The surface that the nanobody covered was mostly helical, with a stretch of loop at its edge, and it mixed hydrophobic side chains with polar ones. It belonged to a polymerase beta nucleotidyltransferase domain-containing protein from Bacillota. No affinities were measured: every structure and binding outcome described here is a computed prediction.

Target sequence: MCNVDNREQLLLMVKKIVTHAFAGQPVRIYLFGSWARGEERPSSDIDIAIDHNGCVARSVFANAREMLDEAPVPYRVDLVDLTTATPELVAKVRDEGILWQD

Starting nanobody: QVQLQESGGGLVQAGGSLRLSCAASGRSVFIYDEGWFRQAPGKEREFVAAINELDDSTKYVDSVKGRFTISRDNSKNTVYLEMNSLKPEDTAVYYCGAIVSFGAEPDSESAYKYWGQGTQVTVSS

The predicted pose of the binder on its target:
């Protein structure tokens, strides 16, 4: 099995998968954390935040995580639901998040 | 898991043009490539064109290069095949298909897991 090795192609693949998984849902999608800051290490998770008004079902998140698990991405992708996140985490996403989908 | 529906086929005179559409729905899996194949009566299904989801690269069979253009509209989950300068030998049922495995060869029929029902294109002389 081949994994995607190029940073830009890797992030594009993750972006396309997440955008697909939430298609038709009223969400904003952000990249945040070390990958957003350009400070990622080999062990760093790719942190993705989903901002929505509570209308997105748990099954949509479960399906998104399953798609990401099956992708040829050699990093863990951490999919964060901002509706249940701490205020500190919400502030972090607001401060450093890179908008992938509005 | 994936449903593909072709449209846009019909009867056209030689030299004419058609645009085929392939709309994808029920997408619980990620599609890495989408392609068009065609099958004339009594012949095997043959590759026509494909487009890659990640980098938008395209591939065409030699007999359609310069005449056919494949493209994608992500907002509509739809792939198009614009067919210009049509010839009687382009007459066939056109099928769209989807590859859901990374790194598969887009001109290989066996790489495609999902297929549409087909749309008839008839080019009269």
């Amino acid at each position: 099995m081949c994994n995607v090795d190029n940073r830009e192609q890797l992030l594009l693949m993750v972006k396309k998968i997440v955008t697909h998984a939430f298609a038709g849902q009223p969400v904003r999608i952000y990249l945040f954390g070390s990958w957003a800051r350009g400070e990622e290490r080999p062990s760093s998770d790719i942190d993705i935040a989903i901002d929505h008004n509570g209308c997105v079902a748990r099954s949509v998140f479960a399906n998104a995580r399953e798609m990401l698990d099956e992708a040829p991405v050699p990093y863990r992708v951490d999919l964060v639901d901002l509706t249940t996140a701490t205020p500190e985490l919400v502030a972090k996403v607001r401060d450093e998040g890179i908008l992938w989908q509005d | 898991q994936v449903q593909l529906q072709e449209s846009g086929g019909g009867l056209v005179q030689a030299g004419g043009s058609l645009r085929l559409s392939c709309a994808a729905s029920g997408r619980s899996v990620f599609i890495y490539d989408e392609g068009w194949f065609r099958q004339a009566p009594g012949k095997e299904r043959e590759f026509v064109a494909a487009i890659n989801e990640l980098d938008d690269s395209t591939k065409y069979v030699d007999s359609v290069k310069g005449r056919f253009t494949i493209s994608r509209d992500n907002s509509k989950n739809t792939v198009y095949l614009e067919m210009n300068s049509l010839k009687p030998e382009d007459t066939a049922v056109y099928y769209c298909g989807a590859i859901v495995s990374f790194g598969a060869e887009p001109d290989s029929e066996s790489a495609y897991k999902y297929w549409g029902q087909g749309t008839q294109v008839t080019v009269s002389s």

Residues are numbered sequentially along each chain, not by an antibody scheme. At the start, the binder's Phe30 in CDR1 lay against the target's Lys16, Ile17 and His20, while Arg27 and Val29 formed backbone hydrogen bonds with His20. In CDR2, Glu53 had a backbone hydrogen bond with Lys16, and Leu54 rested on the target's Met13. Phe102 in CDR3 covered the target's Met13 and Pro72, and the binder's framework Arg72 sat near the like charge of Lys16.

## Candidate 1: L54I

After L54I, the predicted affinity for the target was higher. In CDR2, leucine had packed only on the target's Met13, whereas isoleucine also reached Leu12 and Lys16. Branching nearer the backbone probably suited this patch, which includes the nonpolar stem of the lysine. The binder's Arg27 gained a backbone hydrogen bond with the target's Asn63, while Glu53 lost its bond with Lys16. L54I was carried forward.

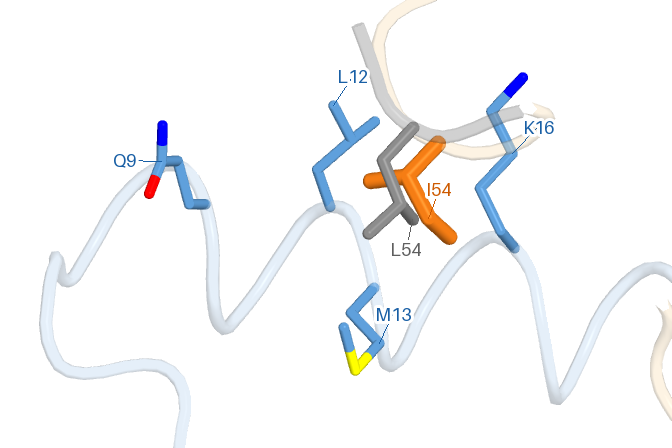
L54I beside the target's Leu12, Met13 and Lys16, with the old side chain gray, the new one orange and target residues blue. Here and below, any dashes link polar atoms that lie close in one sampled model; the description keeps to bonds found in a majority of the models.

## Candidate 2: F30Q

In terms of predicted binding, F30Q was a large step backward from the running best. The CDR1 phenylalanine had lain across the target's Lys16, Ile17 and His20, and with glutamine no reliable complex emerged. A flexible polar amide was presumably a poor substitute for a broad, nonpolar ring.

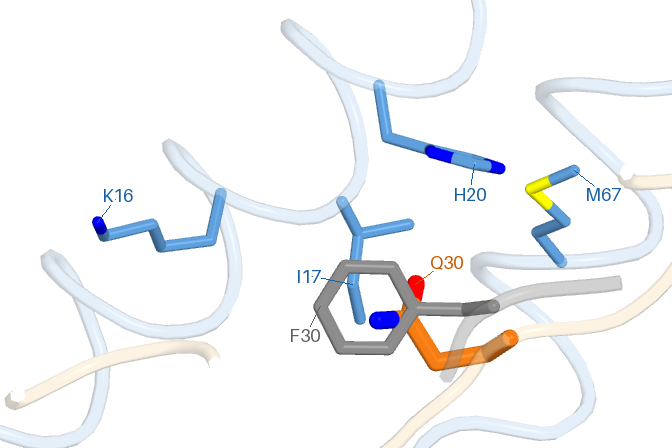
F30Q, overlaid on the earlier pose, with the target's Lys16, Ile17, His20 and Met67.

## Candidate 3: E53Q

Variant E53Q behaved in the model as a severely compromised binder, with no dependable placement on the target. Glu53 in CDR2 had only grazed the target's Lys16. Removing a negative charge near a lysine might have mattered, but so light a contact did not explain the size of the loss.

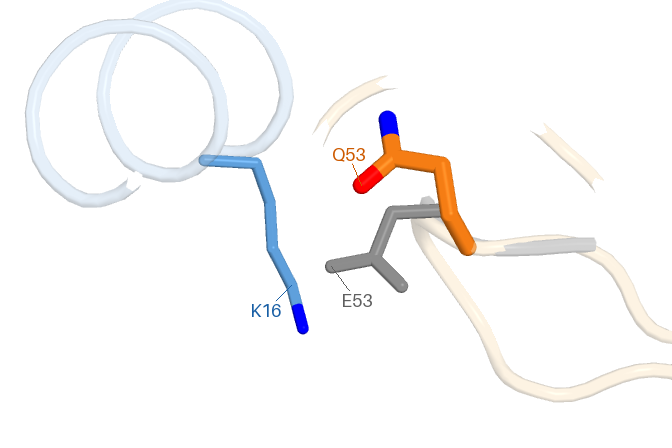
E53Q, overlaid on the earlier pose, with the target's Lys16.

## Candidate 4: F102E

After F102E, the computed affinity was far lower. The CDR3 ring had covered the target's Met13 and Pro72, and the glutamate variant found no convincing pose. Neither target side chain could compensate a carboxylate for leaving water, a likely reason for the loss.

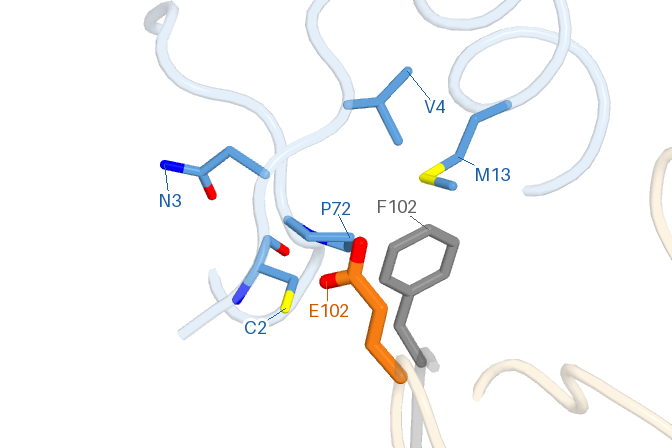
F102E, overlaid on the earlier pose, with the target's Val4, Met13 and Pro72.

## Candidate 5: S28T+I54L+S108D

For modelled binding, S28T+I54L+S108D was a step backward. Thr28 in CDR1 brushed the target's Asn63 and Met67 as serine had, and CDR3 position 108 had no lasting contact either way. Leu54 kept Met13 but gave up packing on Leu12 and Lys16, forming a backbone hydrogen bond with the lysine instead. The binder's Glu53 regained its bond with Lys16, while Arg27 and Val29 lost theirs with Asn63 and His20. Reduced packing at position 54 was a plausible cause, though it was not isolated here.

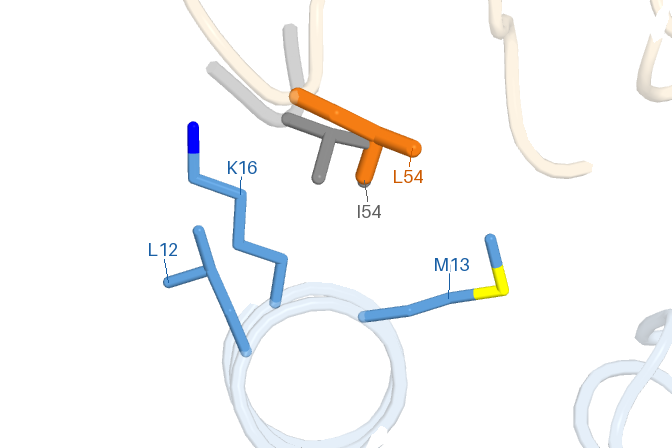
I54L with the target's Leu12, Met13 and Lys16.

## Candidate 6: R27S+I31P+F102Y

Variant R27S+I31P+F102Y was predicted to be an improved binder. In CDR1, Ser27 lacked arginine's backbone hydrogen bond with the target's Asn63, but Pro31 packed on His20, where isoleucine had made no steady contact. Tyr102 kept an aromatic ring on Met13 and Pro72 and also reached the target's Val4.

The binder's Ser28 now settled against the target's Asn63 and Glu66, hydrogen bonding to the latter, while Val29 lost its bond with His20. Proline restricts the backbone and may have reshaped CDR1, but no single mutation could be credited. All three joined the running best.

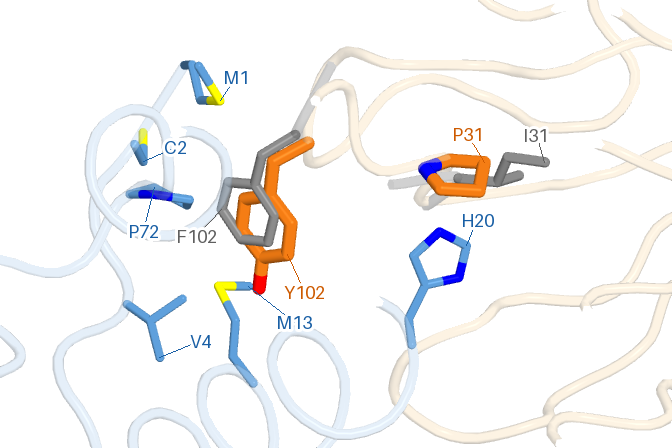
F102Y and I31P with the target's Val4, Met13, His20 and Pro72.

## Candidate 7: V29F+Y32M+I54L

After V29F+Y32M+I54L, the expected affinity was much lower, and the complex could not be placed with confidence. In CDR1, Val29 had skimmed the target's Met67 and Tyr32 had packed on Met13, while Ile54 had covered Leu12, Met13 and Lys16. Altering two neighbours of Met13 while adding bulk to CDR1 may have spoiled the fit, but the effects were inseparable.

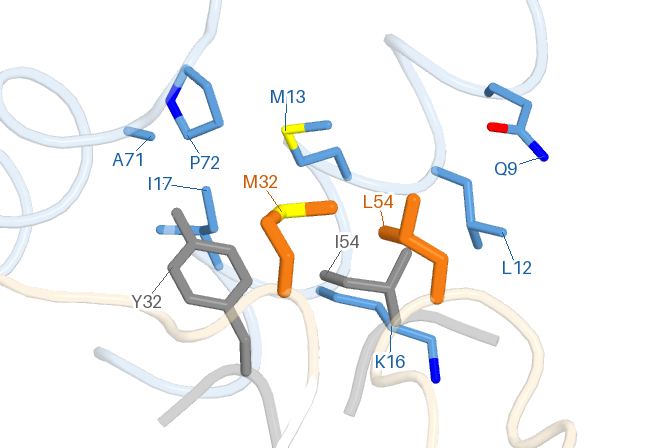
I54L and Y32M with the target's Leu12, Met13, Lys16, Ile17 and Pro72.

## Candidate 8: E53Q

In terms of computed binding, E53Q was an improvement over the running best. Glutamate had hardly touched the target's Lys16. Glutamine made a backbone hydrogen bond with it, and both hydrogen bonded to and packed on His20. An amide can donate as well as accept hydrogen bonds, which may have suited the histidine.

The same mutation had fared very badly in candidate 3, before R27S+I31P+F102Y, so its value depended on the rest of the binder. E53Q was retained.

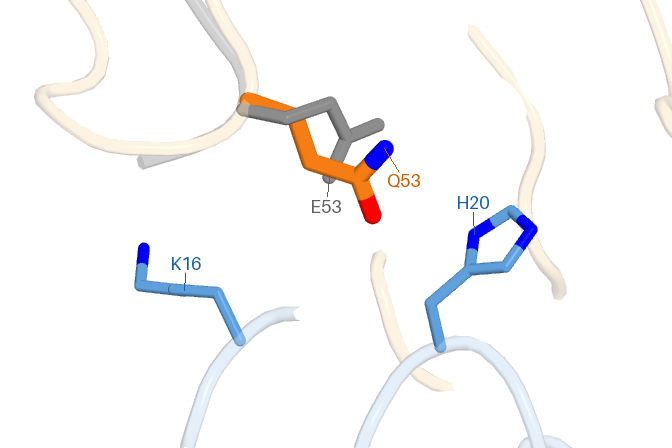
E53Q with the target's Lys16 and His20.

## Candidate 9: Y102D

Variant Y102D was modelled as a much weaker binder. Tyrosine had packed on the target's Met13 and Pro72, which the short aspartate scarcely reached. Together with F102E, this suggested that the nonpolar patch was served far better by a ring than by an acid.

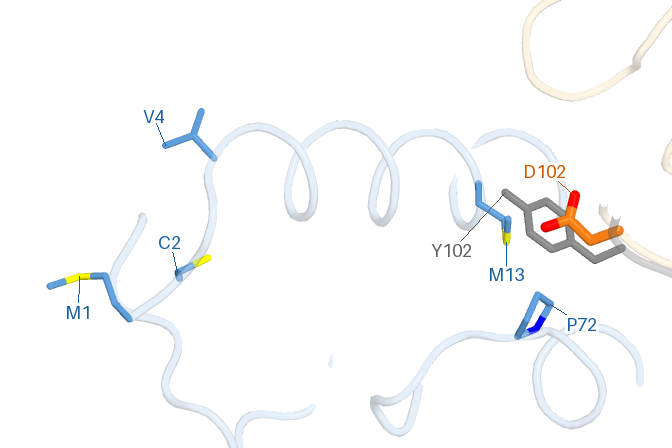
Y102D with the target's Val4, Met13 and Pro72.

## Candidate 10: F30L

After F30L, the predicted affinity fell sharply, and no trustworthy pose remained. Phe30 had by then spanned the target's Lys16, Ile17, His20 and Met67. Since leucine, like glutamine, was a poor replacement, hydrophobicity alone seemed insufficient, and the size and flatness of the ring probably mattered.

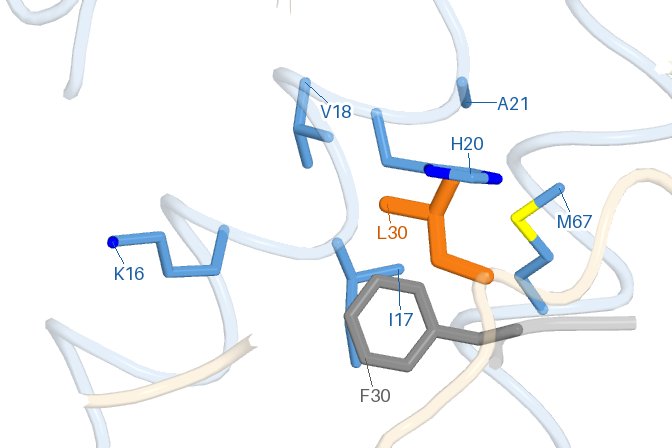
F30L, overlaid on the earlier pose, with the target's Lys16, Ile17, His20 and Met67.

## Candidate 11: S28T

For predicted binding, S28T was neither a clear gain nor a clear loss. Threonine packed on the target's Asn63 and Glu66 as serine had, although the binder's Phe30 lost its packing on Met67. This polar site apparently accepted either small hydroxyl side chain. The running best kept serine.

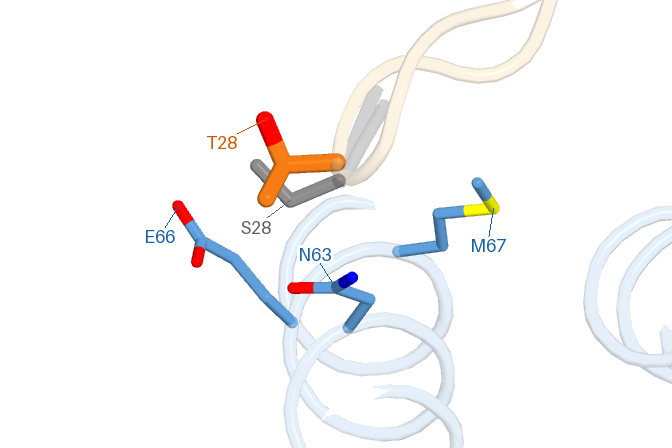
S28T with the target's Asn63, Glu66 and Met67.

## Candidate 12: S27R+E105R+E109P

Variant S27R+E105R+E109P behaved computationally as a badly compromised binder, without a credible docked arrangement. Ser27 had lightly touched the target's Asn63 and Met67, and neither CDR3 glutamate had made lasting contact. The contacts therefore explained little. The shift toward positive charge, or a proline altering CDR3, might have been responsible.

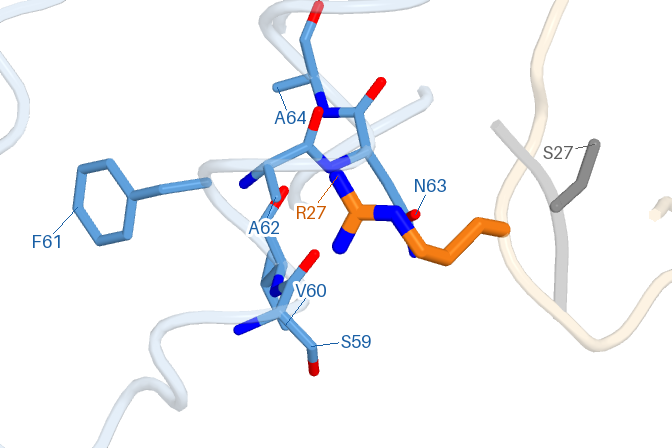
S27R, overlaid on the earlier pose, with the target's Ser59 to Ala64.

## Candidate 13: Q53S

After Q53S, the modelled affinity was far lower, and the binder's placement became uncertain. Gln53 had provided a backbone hydrogen bond with the target's Lys16, along with hydrogen bonding and packing at His20. Serine was probably too short to reach the histidine. That could not be the whole explanation, since earlier designs had held a pose with a glutamate that did not engage it either.

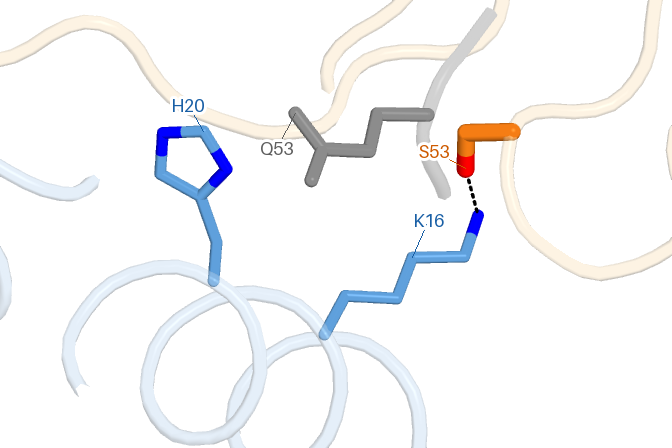
Q53S with the target's Lys16 and His20.

## Candidate 14: I54L

In terms of expected binding, I54L was a step back from the running best. Leucine packed on the target's Met13 and Lys16 but missed Leu12. The binder also lost Phe30's packing on Met67, Gln53's backbone hydrogen bond with Lys16, and a salt bridge from Asp56 in CDR2 to that lysine. This single mutation mirrored candidate 1 and suggested that isoleucine's shape also helped seat its neighbours.

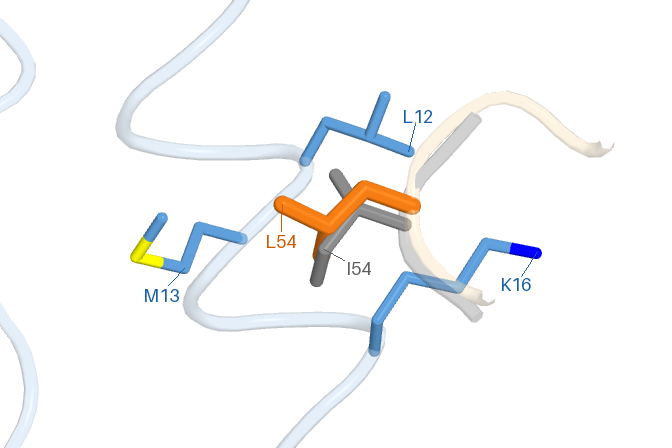
I54L with the target's Leu12, Met13 and Lys16.

## Candidate 15: V29Y

Variant V29Y was predicted to be a poorer binder. Valine had grazed the target's Met67, and the larger tyrosine merely brushed Met67 and His20. Meanwhile the binder lost Ser28's packing on Glu66, Gln53's backbone hydrogen bond with Lys16, and a hydrogen bond from framework Asn77 to the backbone of His20. The extra bulk seemed to disturb nearby contacts without adding firm ones.

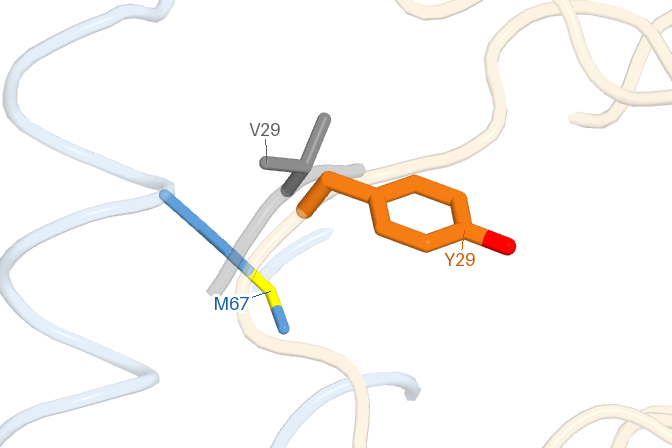
V29Y with the target's Met67.

## Candidate 16: S27K+F30G+D56E

After S27K+F30G+D56E, the computed affinity was much lower, with no well-defined complex. The mutations replaced Ser27, which had skimmed the target's Asn63 and Met67, removed the ring on Lys16, Ile17, His20 and Met67, and lengthened the acid paired with Lys16. The earlier results at position 30 made F30G the likeliest cause, although the other two could have contributed.

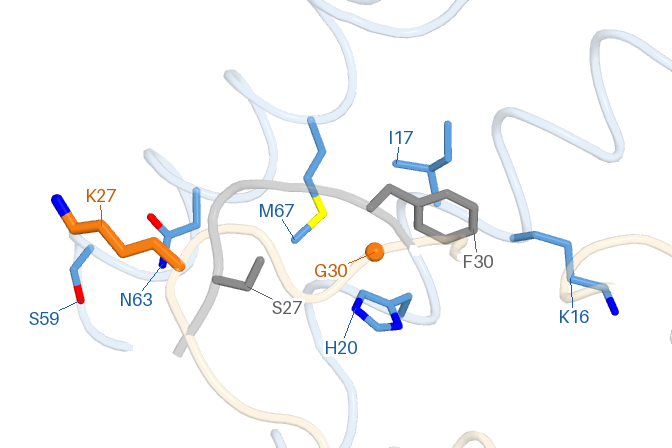
F30G and S27K, overlaid on the earlier pose, with the target's Lys16, Ile17, His20, Asn63 and Met67.

## Candidate 17: Y32N

For modelled binding, Y32N was a major step backward, leaving no reliable pose. Tyr32 had only lightly touched the target's Met13, Ile17, Ala71 and Pro72, so its contacts did not account for so large a loss. The ring may have shielded this nonpolar patch or supported CDR1 in a way that a small polar asparagine could not.

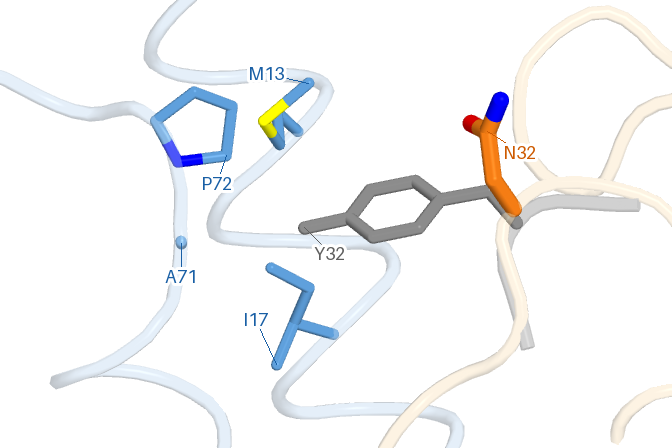
Y32N, overlaid on the earlier pose, with the target's Met13, Ile17, Ala71 and Pro72.

## The overall best design

Candidate 8 was the best overall, carrying R27S+I31P+E53Q+L54I+F102Y. It was predicted to bind far better than the starting nanobody, although confidence in its interface was only moderate.

Final nanobody: QVQLQESGGGLVQAGGSLRLSCAASGSSVFPYDEGWFRQAPGKEREFVAAINQIDDSTKYVDSVKGRFTISRDNSKNTVYLEMNSLKPEDTAVYYCGAIVSYGAEPDSESAYKYWGQGTQVTVSS

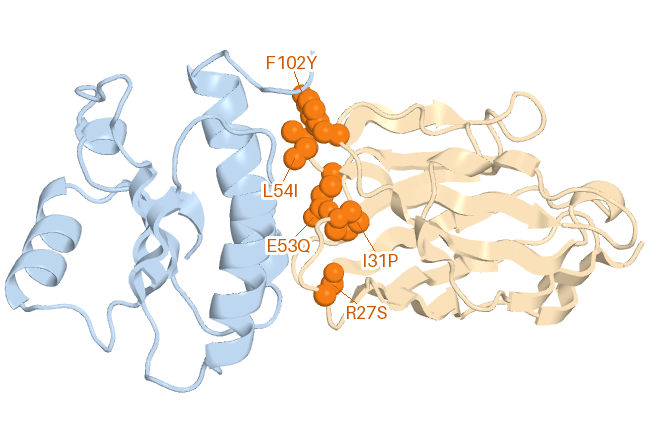
The whole final complex, with the target pale blue, the binder pale orange and side chains that differ from the start as orange spheres.

## What the target wanted

The predictions favored nonpolar cover over the target's Leu12, Met13, Ile17 and Pro72. On the binder, that meant phenylalanine at 30, isoleucine rather than leucine at 54, and an aromatic ring at 102. They also favored keeping Tyr32, despite its light contacts.

Around the target's Lys16 and His20, they favored polar partners alongside that packing. The binder's Gln53 engaged both, but helped only once R27S+I31P+F102Y was present. Asp56 paired with the lysine and Pro31 rested on the histidine, though neither was tested alone. The framework also took part, with Arg72 and Asn77 hydrogen bonding to His20, and Ser75 to the backbone of the target's Gly24. Against the target's Asn63 and Glu66, serine or threonine served at binder position 28.

The predictions argued against acids at binder position 102, smaller or polar replacements for the rings at 30 and 32, serine at 53, and a bulky aromatic at 29.